User: What is the target, and where does the binder sit?

Expert: The target is a Eubacteriales protein containing a peptidase S24/S26A/S26B/S26C domain, and the sequence may cover just one domain. The site combines its N-terminal stretch, an adjoining helix and a nearby strand and loop.

User: Here is the target sequence: MNNKEIQLEDVIQIIKEKLNSGGTVTFTPHGTSMYPMLRNGEDVVVLKKPEGRLKYLDVALYRRSNGDFVLHRVVGFDKDGKYIFCGDNQFHKERGITDENIIGVVTAFYRKGKHYTDNSLSYRFYKSAWEYIKAPMRMLYSVHRMNKSIKIIKKR

And here is the starting binder, a nanobody: DVQLVESGGGLVQPGGSLRLSCAASGRTSDIFLMGWFRQAPGKAREFVVAILSNGRTYDAVSLEGRFTISRDNAKNTVYLQINSLRPEDTAVYYCASSTYFRSSGQLTEGGFQYWGQGTLVTVSS

How do they meet?

Expert: All structures and outcomes here come from computation, with no affinity measured. Numbering runs sequentially along each chain, without an antibody scheme. The binder's CDR1 and CDR2 reach the target's Ile6 and its helix at Asp10, Val11, Ile14 and Lys18. CDR3 touches both the N-terminal stretch and the segment from Thr26 to His30.

User: The first step changes the binder's Ser104 to Arg, in CDR3. What happens?

Expert: It is predicted to bind better and becomes the current lead. Both side chains rest against the target's His30, so that contact alone does not explain the gain. Elsewhere, binder Phe32 now touches target Val11 and binder Val61 touches target Asn2, suggesting a small shift in fit.

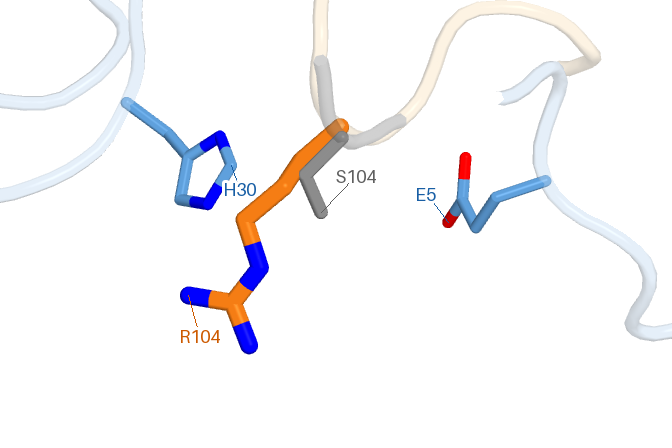
Ser104 to Arg near Glu5 and His30, with the old side chain gray, the new one orange and target residues blue. Throughout, dashed lines are the polar contacts of just the one model drawn; some don't hold up in repeat predictions, and the text doesn't count them.

User: What about Tyr100 to Asn, Arg102 to Tyr and Gly111 to Leu, all in CDR3?

Expert: This design is predicted to bind much better, and all three substitutions carry forward. Tyr100 lies against the target's Thr26, whereas Asn adds hydrogen bonds to Thr26, Thr28 and the Phe27 backbone. A short amide plausibly suits this polar edge. Tyr102 keeps arginine's contact with target Thr28, and Leu111 reaches target Ile6, where glycine has no steady partner. No single substitution can take the credit.

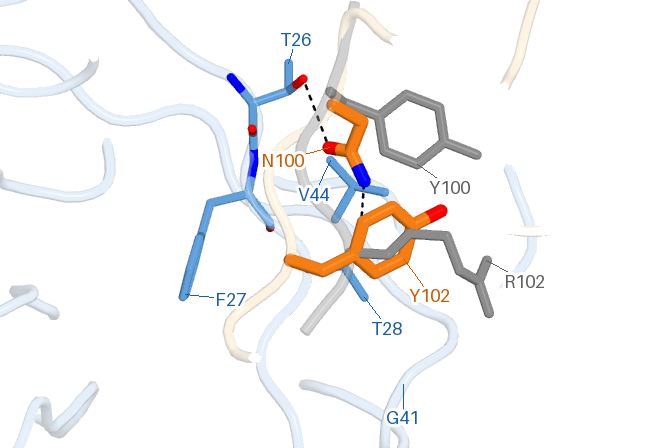
Tyr100 to Asn and Arg102 to Tyr, with the target's Thr26, Phe27, Thr28, Gly41 and Val44.

User: And Arg104 to Lys?

Expert: Predicted binding is about the same, so Arg stays. In the current lead, arginine only grazes the target's Glu5, Ile6, Gln7 and His30, while lysine settles against His30. Either long, positive side chain appears acceptable in this setting.

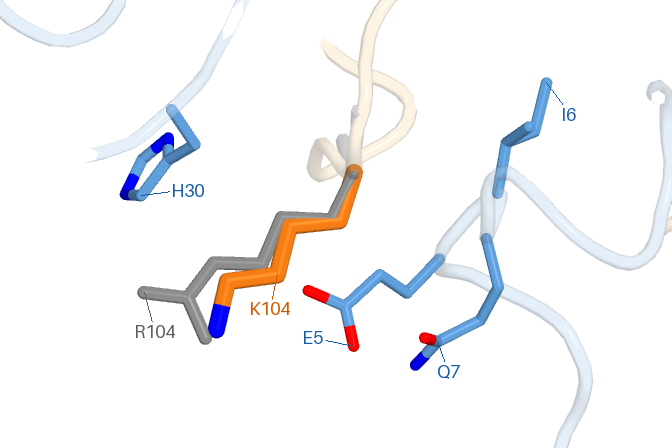
Arg104 to Lys beside the target's Glu5, Ile6, Gln7 and His30.

User: How does Tyr58 to Met in CDR2 fare, with Phe101 to Trp and Tyr102 to Trp?

Expert: The combination is predicted to bind much worse and is dropped. Tyr58 packs against the target's Ile6 and hydrogen-bonds to Asp10, and Met keeps neither contact. Trp101 stays in the target's hydrophobic patch of Val11, Ile15, Val25 and Phe27, trading Ile14 for Leu8, and Trp102 still touches target Thr28. Losing the tyrosine's contacts is a plausible cause, though the bulkier rings may contribute.

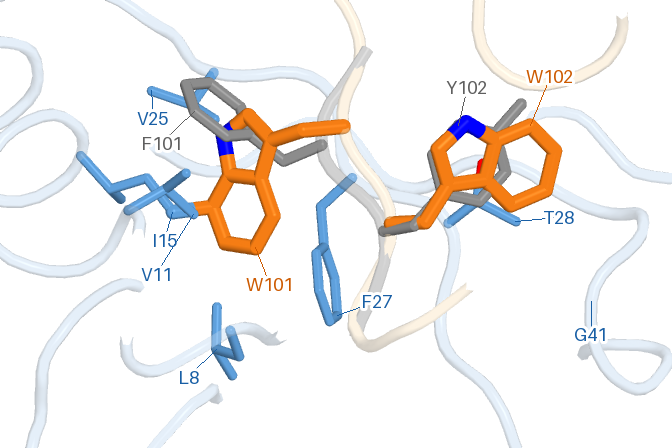
Phe101 to Trp and Tyr102 to Trp, with target residues including Leu8, Val11, Phe27 and Thr28.

User: What follows from Phe101 to Ile, Arg104 to Leu and Leu107 to Glu?

Expert: They are predicted to bind much worse, and the current lead stands. The complex has no reliable modelled arrangement, so new contacts cannot be read. Beforehand, Phe101 fills the hydrophobic patch and Leu107 lies against the target's Lys4 and Ile6. A charged glutamate may suit Ile6 poorly, but the cause is unresolved.

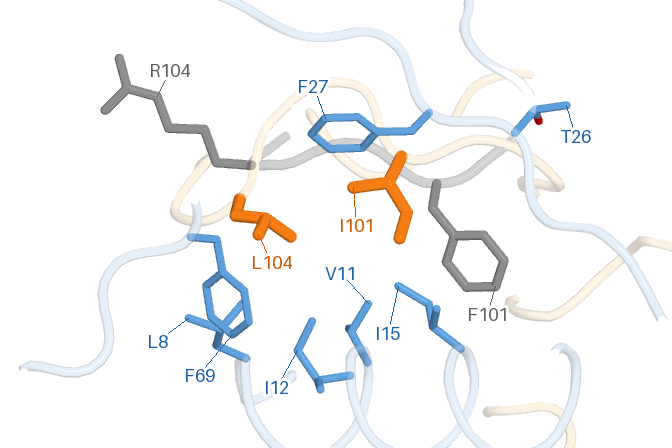
Phe101 to Ile and Arg104 to Leu, with target residues including Val11, Ile15 and Phe27.

User: Next is Phe32 to Tyr in CDR1, with Ser103 to Ala and Gln106 to Arg in CDR3.

Expert: This set is predicted to bind better and becomes the current lead. Tyr32 preserves the ring contact with the target's Val11. Ala103 keeps backbone hydrogen bonds to target Leu8 and Thr28, and replaces serine's hydrogen bond to the His30 backbone with packing against Pro29 and His30. Where Gln106 only brushes target Glu5, Arg packs against it, and the binder's Arg104 now forms a salt bridge with that glutamate. Nonpolar packing and charge pairing could both help.

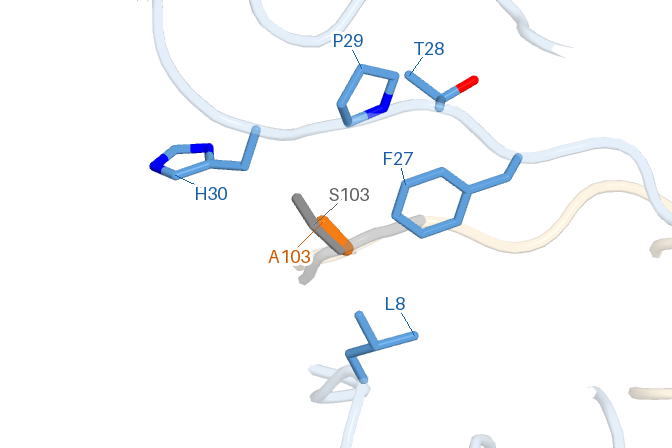
Ser103 to Ala among the target's Leu8, Phe27, Thr28, Pro29 and His30.

User: What do Tyr32 to Trp, Asn100 to Tyr and Gly105 to Ala do?

Expert: The result is predicted to bind much worse, so none is kept. Trp32 touches the target's Ile6 as well as Val11, and Ala105 retains glycine's backbone bond to Ile6. Tyr100, however, gives up all of asparagine's hydrogen bonds to the target strand and loop, and binder Arg106 leaves target Glu5. This fits a role for Asn100 without isolating it.

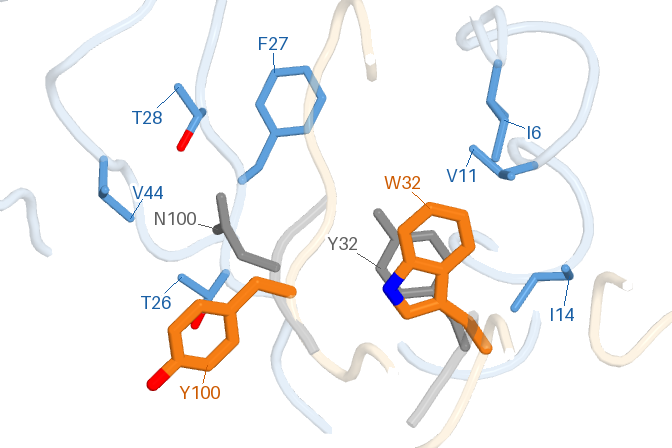
Asn100 to Tyr and Tyr32 to Trp, with target residues including Ile6, Val11, Thr26 and Thr28.

User: How about Arg56 to Ile and Tyr58 to Lys in CDR2, plus Gly105 to Leu?

Expert: These too are predicted to bind much worse and are set aside. Ile56 still touches the target's Asp10 but cannot form arginine's salt bridge. Lys58 supplies one instead, while losing tyrosine's packing on target Asn3 and Ile6. Leu105 adds contacts with target Ile6, Leu8 and Val11, which may mean crowding where glycine fits easily.

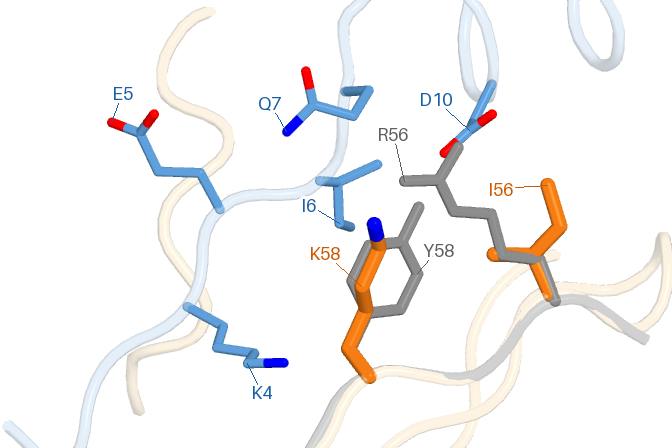
Tyr58 to Lys and Arg56 to Ile near the target's Lys4 to Gln7 and Asp10, with the old binder overlaid on the new pose.

User: And Asn100 to Arg, Arg104 to Lys and Leu107 to Tyr?

Expert: Together they are predicted to bind much worse, leaving the current lead in place. Arg100 reaches the target's Val44 but abandons asparagine's hydrogen bonds. Lys104 keeps target His30 without the Glu5 salt bridge. Tyr107 adds a Glu5 contact, while binder Leu33 and Tyr58 lose target Ile6. Any of these changes could matter.

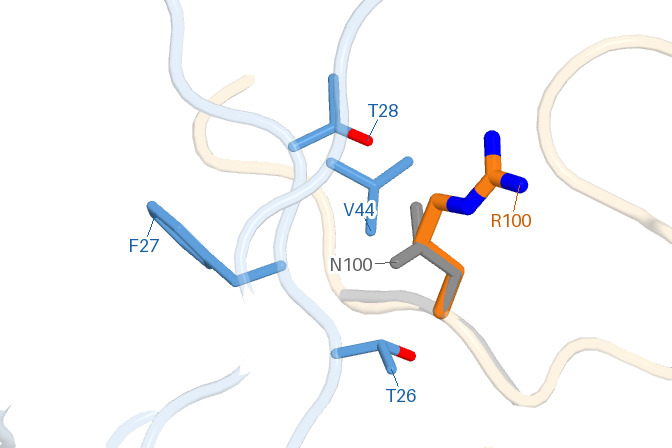
Asn100 to Arg beside the target's Thr26, Phe27, Thr28 and Val44.

User: What comes of Leu52 to Phe in CDR2, with Arg104 to Asn and Gly105 to Asn?

Expert: This variant is predicted to bind much worse and is discarded. Position 52 moves from the target's Asp10 and Val11 to Ile6 and Ile14, while binder Tyr32 and Leu33 lose their packing, perhaps displaced by the ring. Short, neutral Asn104 holds neither target Glu5 nor His30. Asn105 keeps the backbone bond and adds a contact with target Leu8.

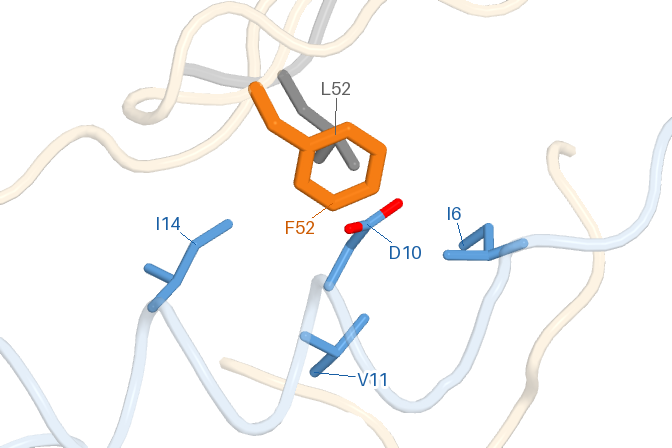
Leu52 to Phe among the target's Ile6, Asp10, Val11 and Ile14.

User: What about Ser29 to Gln in CDR1, Phe101 to Ser and Ala103 to Ser?

Expert: The design is predicted to bind much worse and goes no further. Gln29 loses the backbone hydrogen bond to the target's Lys18. Ser101 and Ser103 hardly reach the target, and their backbone bonds disappear. Serine at 103 makes those bonds in earlier leads, so emptying the hydrophobic patch at 101 seems the likelier cause.

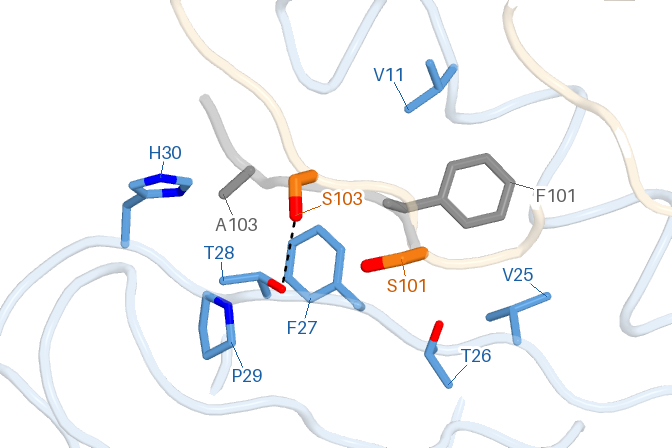
Phe101 to Ser and Ala103 to Ser, with the target's Val11 and Val25 to His30.

User: How do Phe101 to Ile, Tyr102 to Arg and Gly105 to Ala compare?

Expert: They are predicted to bind about as well, and the current lead is retained. Ile101 covers less of the patch but holds the target's Ile15 and Phe27, along with backbone bonds to Thr26 and Thr28. Arg102 adds a hydrogen bond to the target's Gly41 backbone, and Ala105 packs against Ile6. Ile101 and Ala105 are thus tolerated in this combination, so the earlier losses involving them may owe more to the accompanying substitutions.

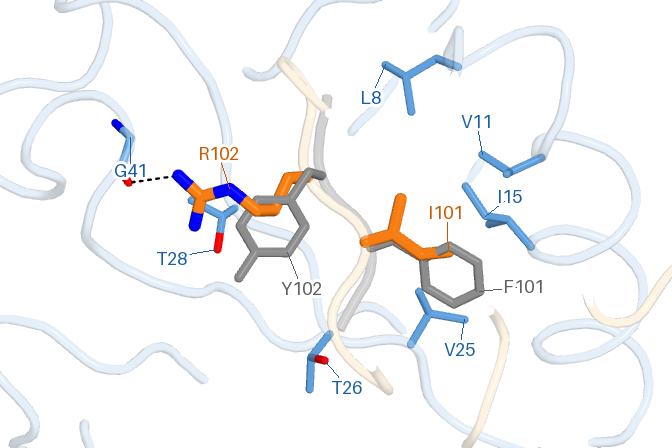
Phe101 to Ile and Tyr102 to Arg, with target residues including Ile15, Thr26, Thr28 and Gly41.

User: What does Leu107 to Tyr do alone?

Expert: It is predicted to bind worse, so Leu stays. Tyrosine keeps the contacts with the target's Lys4 and Ile6 and adds Glu5. Yet binder Leu33 and Tyr58 again lose target Ile6, and Leu52 loses target Asp10. The larger ring seems to disturb neighboring packing.

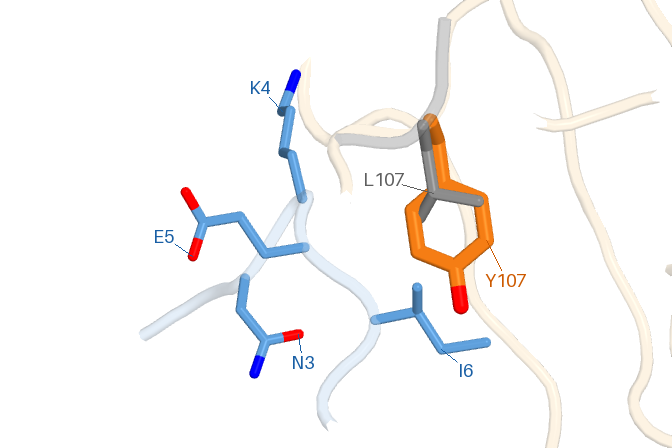
Leu107 to Tyr beside the target's Asn3, Lys4, Glu5 and Ile6.

User: And Tyr32 to Asp?

Expert: That substitution is predicted to bind much worse and is not adopted. Aspartate trades the ring's contact with target Val11 for a salt bridge to Lys18, while binder Asp30 loses its own bridge to that lysine. Binder Asn100 also loses its bond to the target's Phe27 backbone. Relocating a charge pair apparently cannot replace the nonpolar packing.

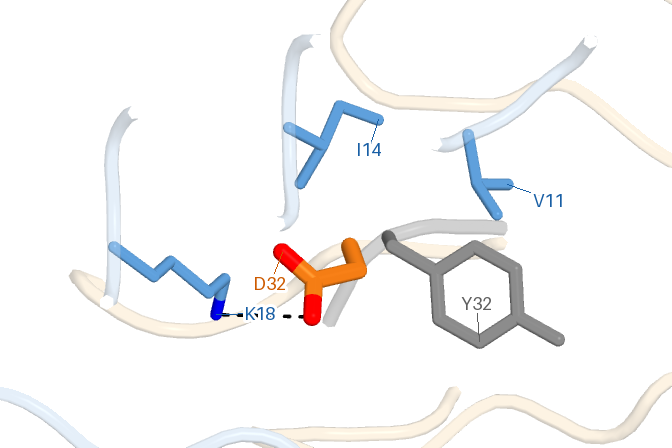
Tyr32 to Asp near the target's Val11, Ile14 and Lys18.

User: What happens with Arg56 to Ser?

Expert: Predicted binding is essentially unchanged, and Arg remains. Serine loses both the packing and the salt bridge with the target's Asp10, so these appear dispensable. The earlier loss involving Ile56 may therefore come mainly from binder position 58 or 105.

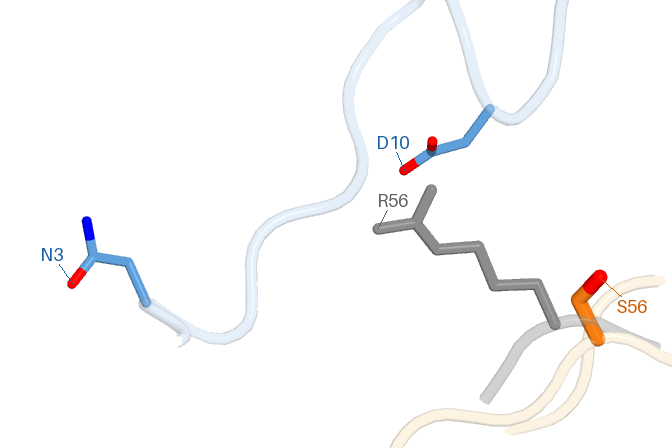
Arg56 to Ser near the target's Asn3 and Asp10.

User: And Asp30 to Phe, in CDR1?

Expert: It is predicted to bind similarly, so Asp is kept. The salt bridge to the target's Lys18 gives way to a glancing contact, while binder Leu52 gains target Ile14 and Phe101 gains Lys18. Either the bridge contributes little or the new packing offsets its loss.

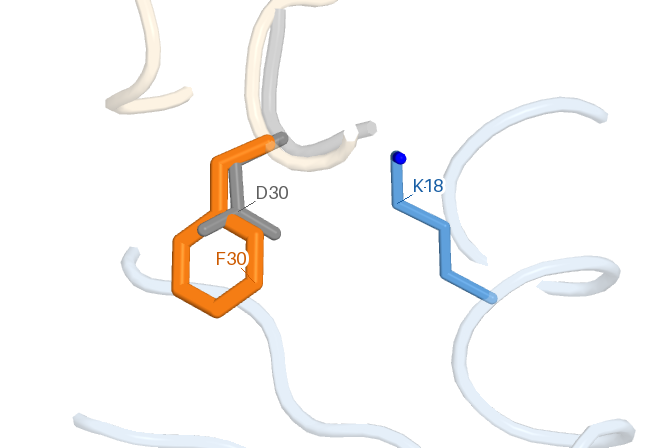
Asp30 to Phe beside the target's Lys18.

User: Which design comes out best overall?

Expert: The lead from the sixth step, which has a confidently modelled interface and is predicted to bind much better than the start. It carries Phe32 to Tyr, Tyr100 to Asn, Arg102 to Tyr, Ser103 to Ala, Ser104 to Arg, Gln106 to Arg and Gly111 to Leu.

Its sequence is: DVQLVESGGGLVQPGGSLRLSCAASGRTSDIYLMGWFRQAPGKAREFVVAILSNGRTYDAVSLEGRFTISRDNAKNTVYLQINSLRPEDTAVYYCASSTNFYARGRLTEGLFQYWGQGTLVTVSS

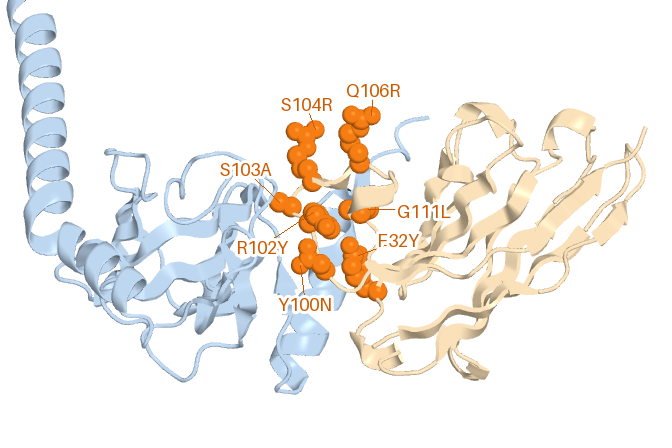
The final complex, with the target pale blue, the binder pale orange and side chains that differ from the start as orange spheres.

User: What does this target want from a binder?

Expert: The predictions favor a CDR3 that hydrogen-bonds to the target's backbone at Lys4, Ile6, Leu8, Thr26 and Thr28, with a hydrophobic side chain at binder position 101 in the patch around Ile15 and Phe27. They also favor Asn100 beside the target's threonines, small residues at 103 and 105, and Arg104 and Arg106 near target Glu5. Around the target's Ile6 and Val11, they favor an aromatic ring at binder position 32, Tyr58, and leucines at 52 and 107. Several of these preferences rest on grouped substitutions.

The binder's salt bridges from Asp30 and Arg56 each look optional. The clearest things to avoid are aspartate at 32 and tyrosine at 107, and the grouped results also argue against serine at 101 and bulky side chains at 100 or 105.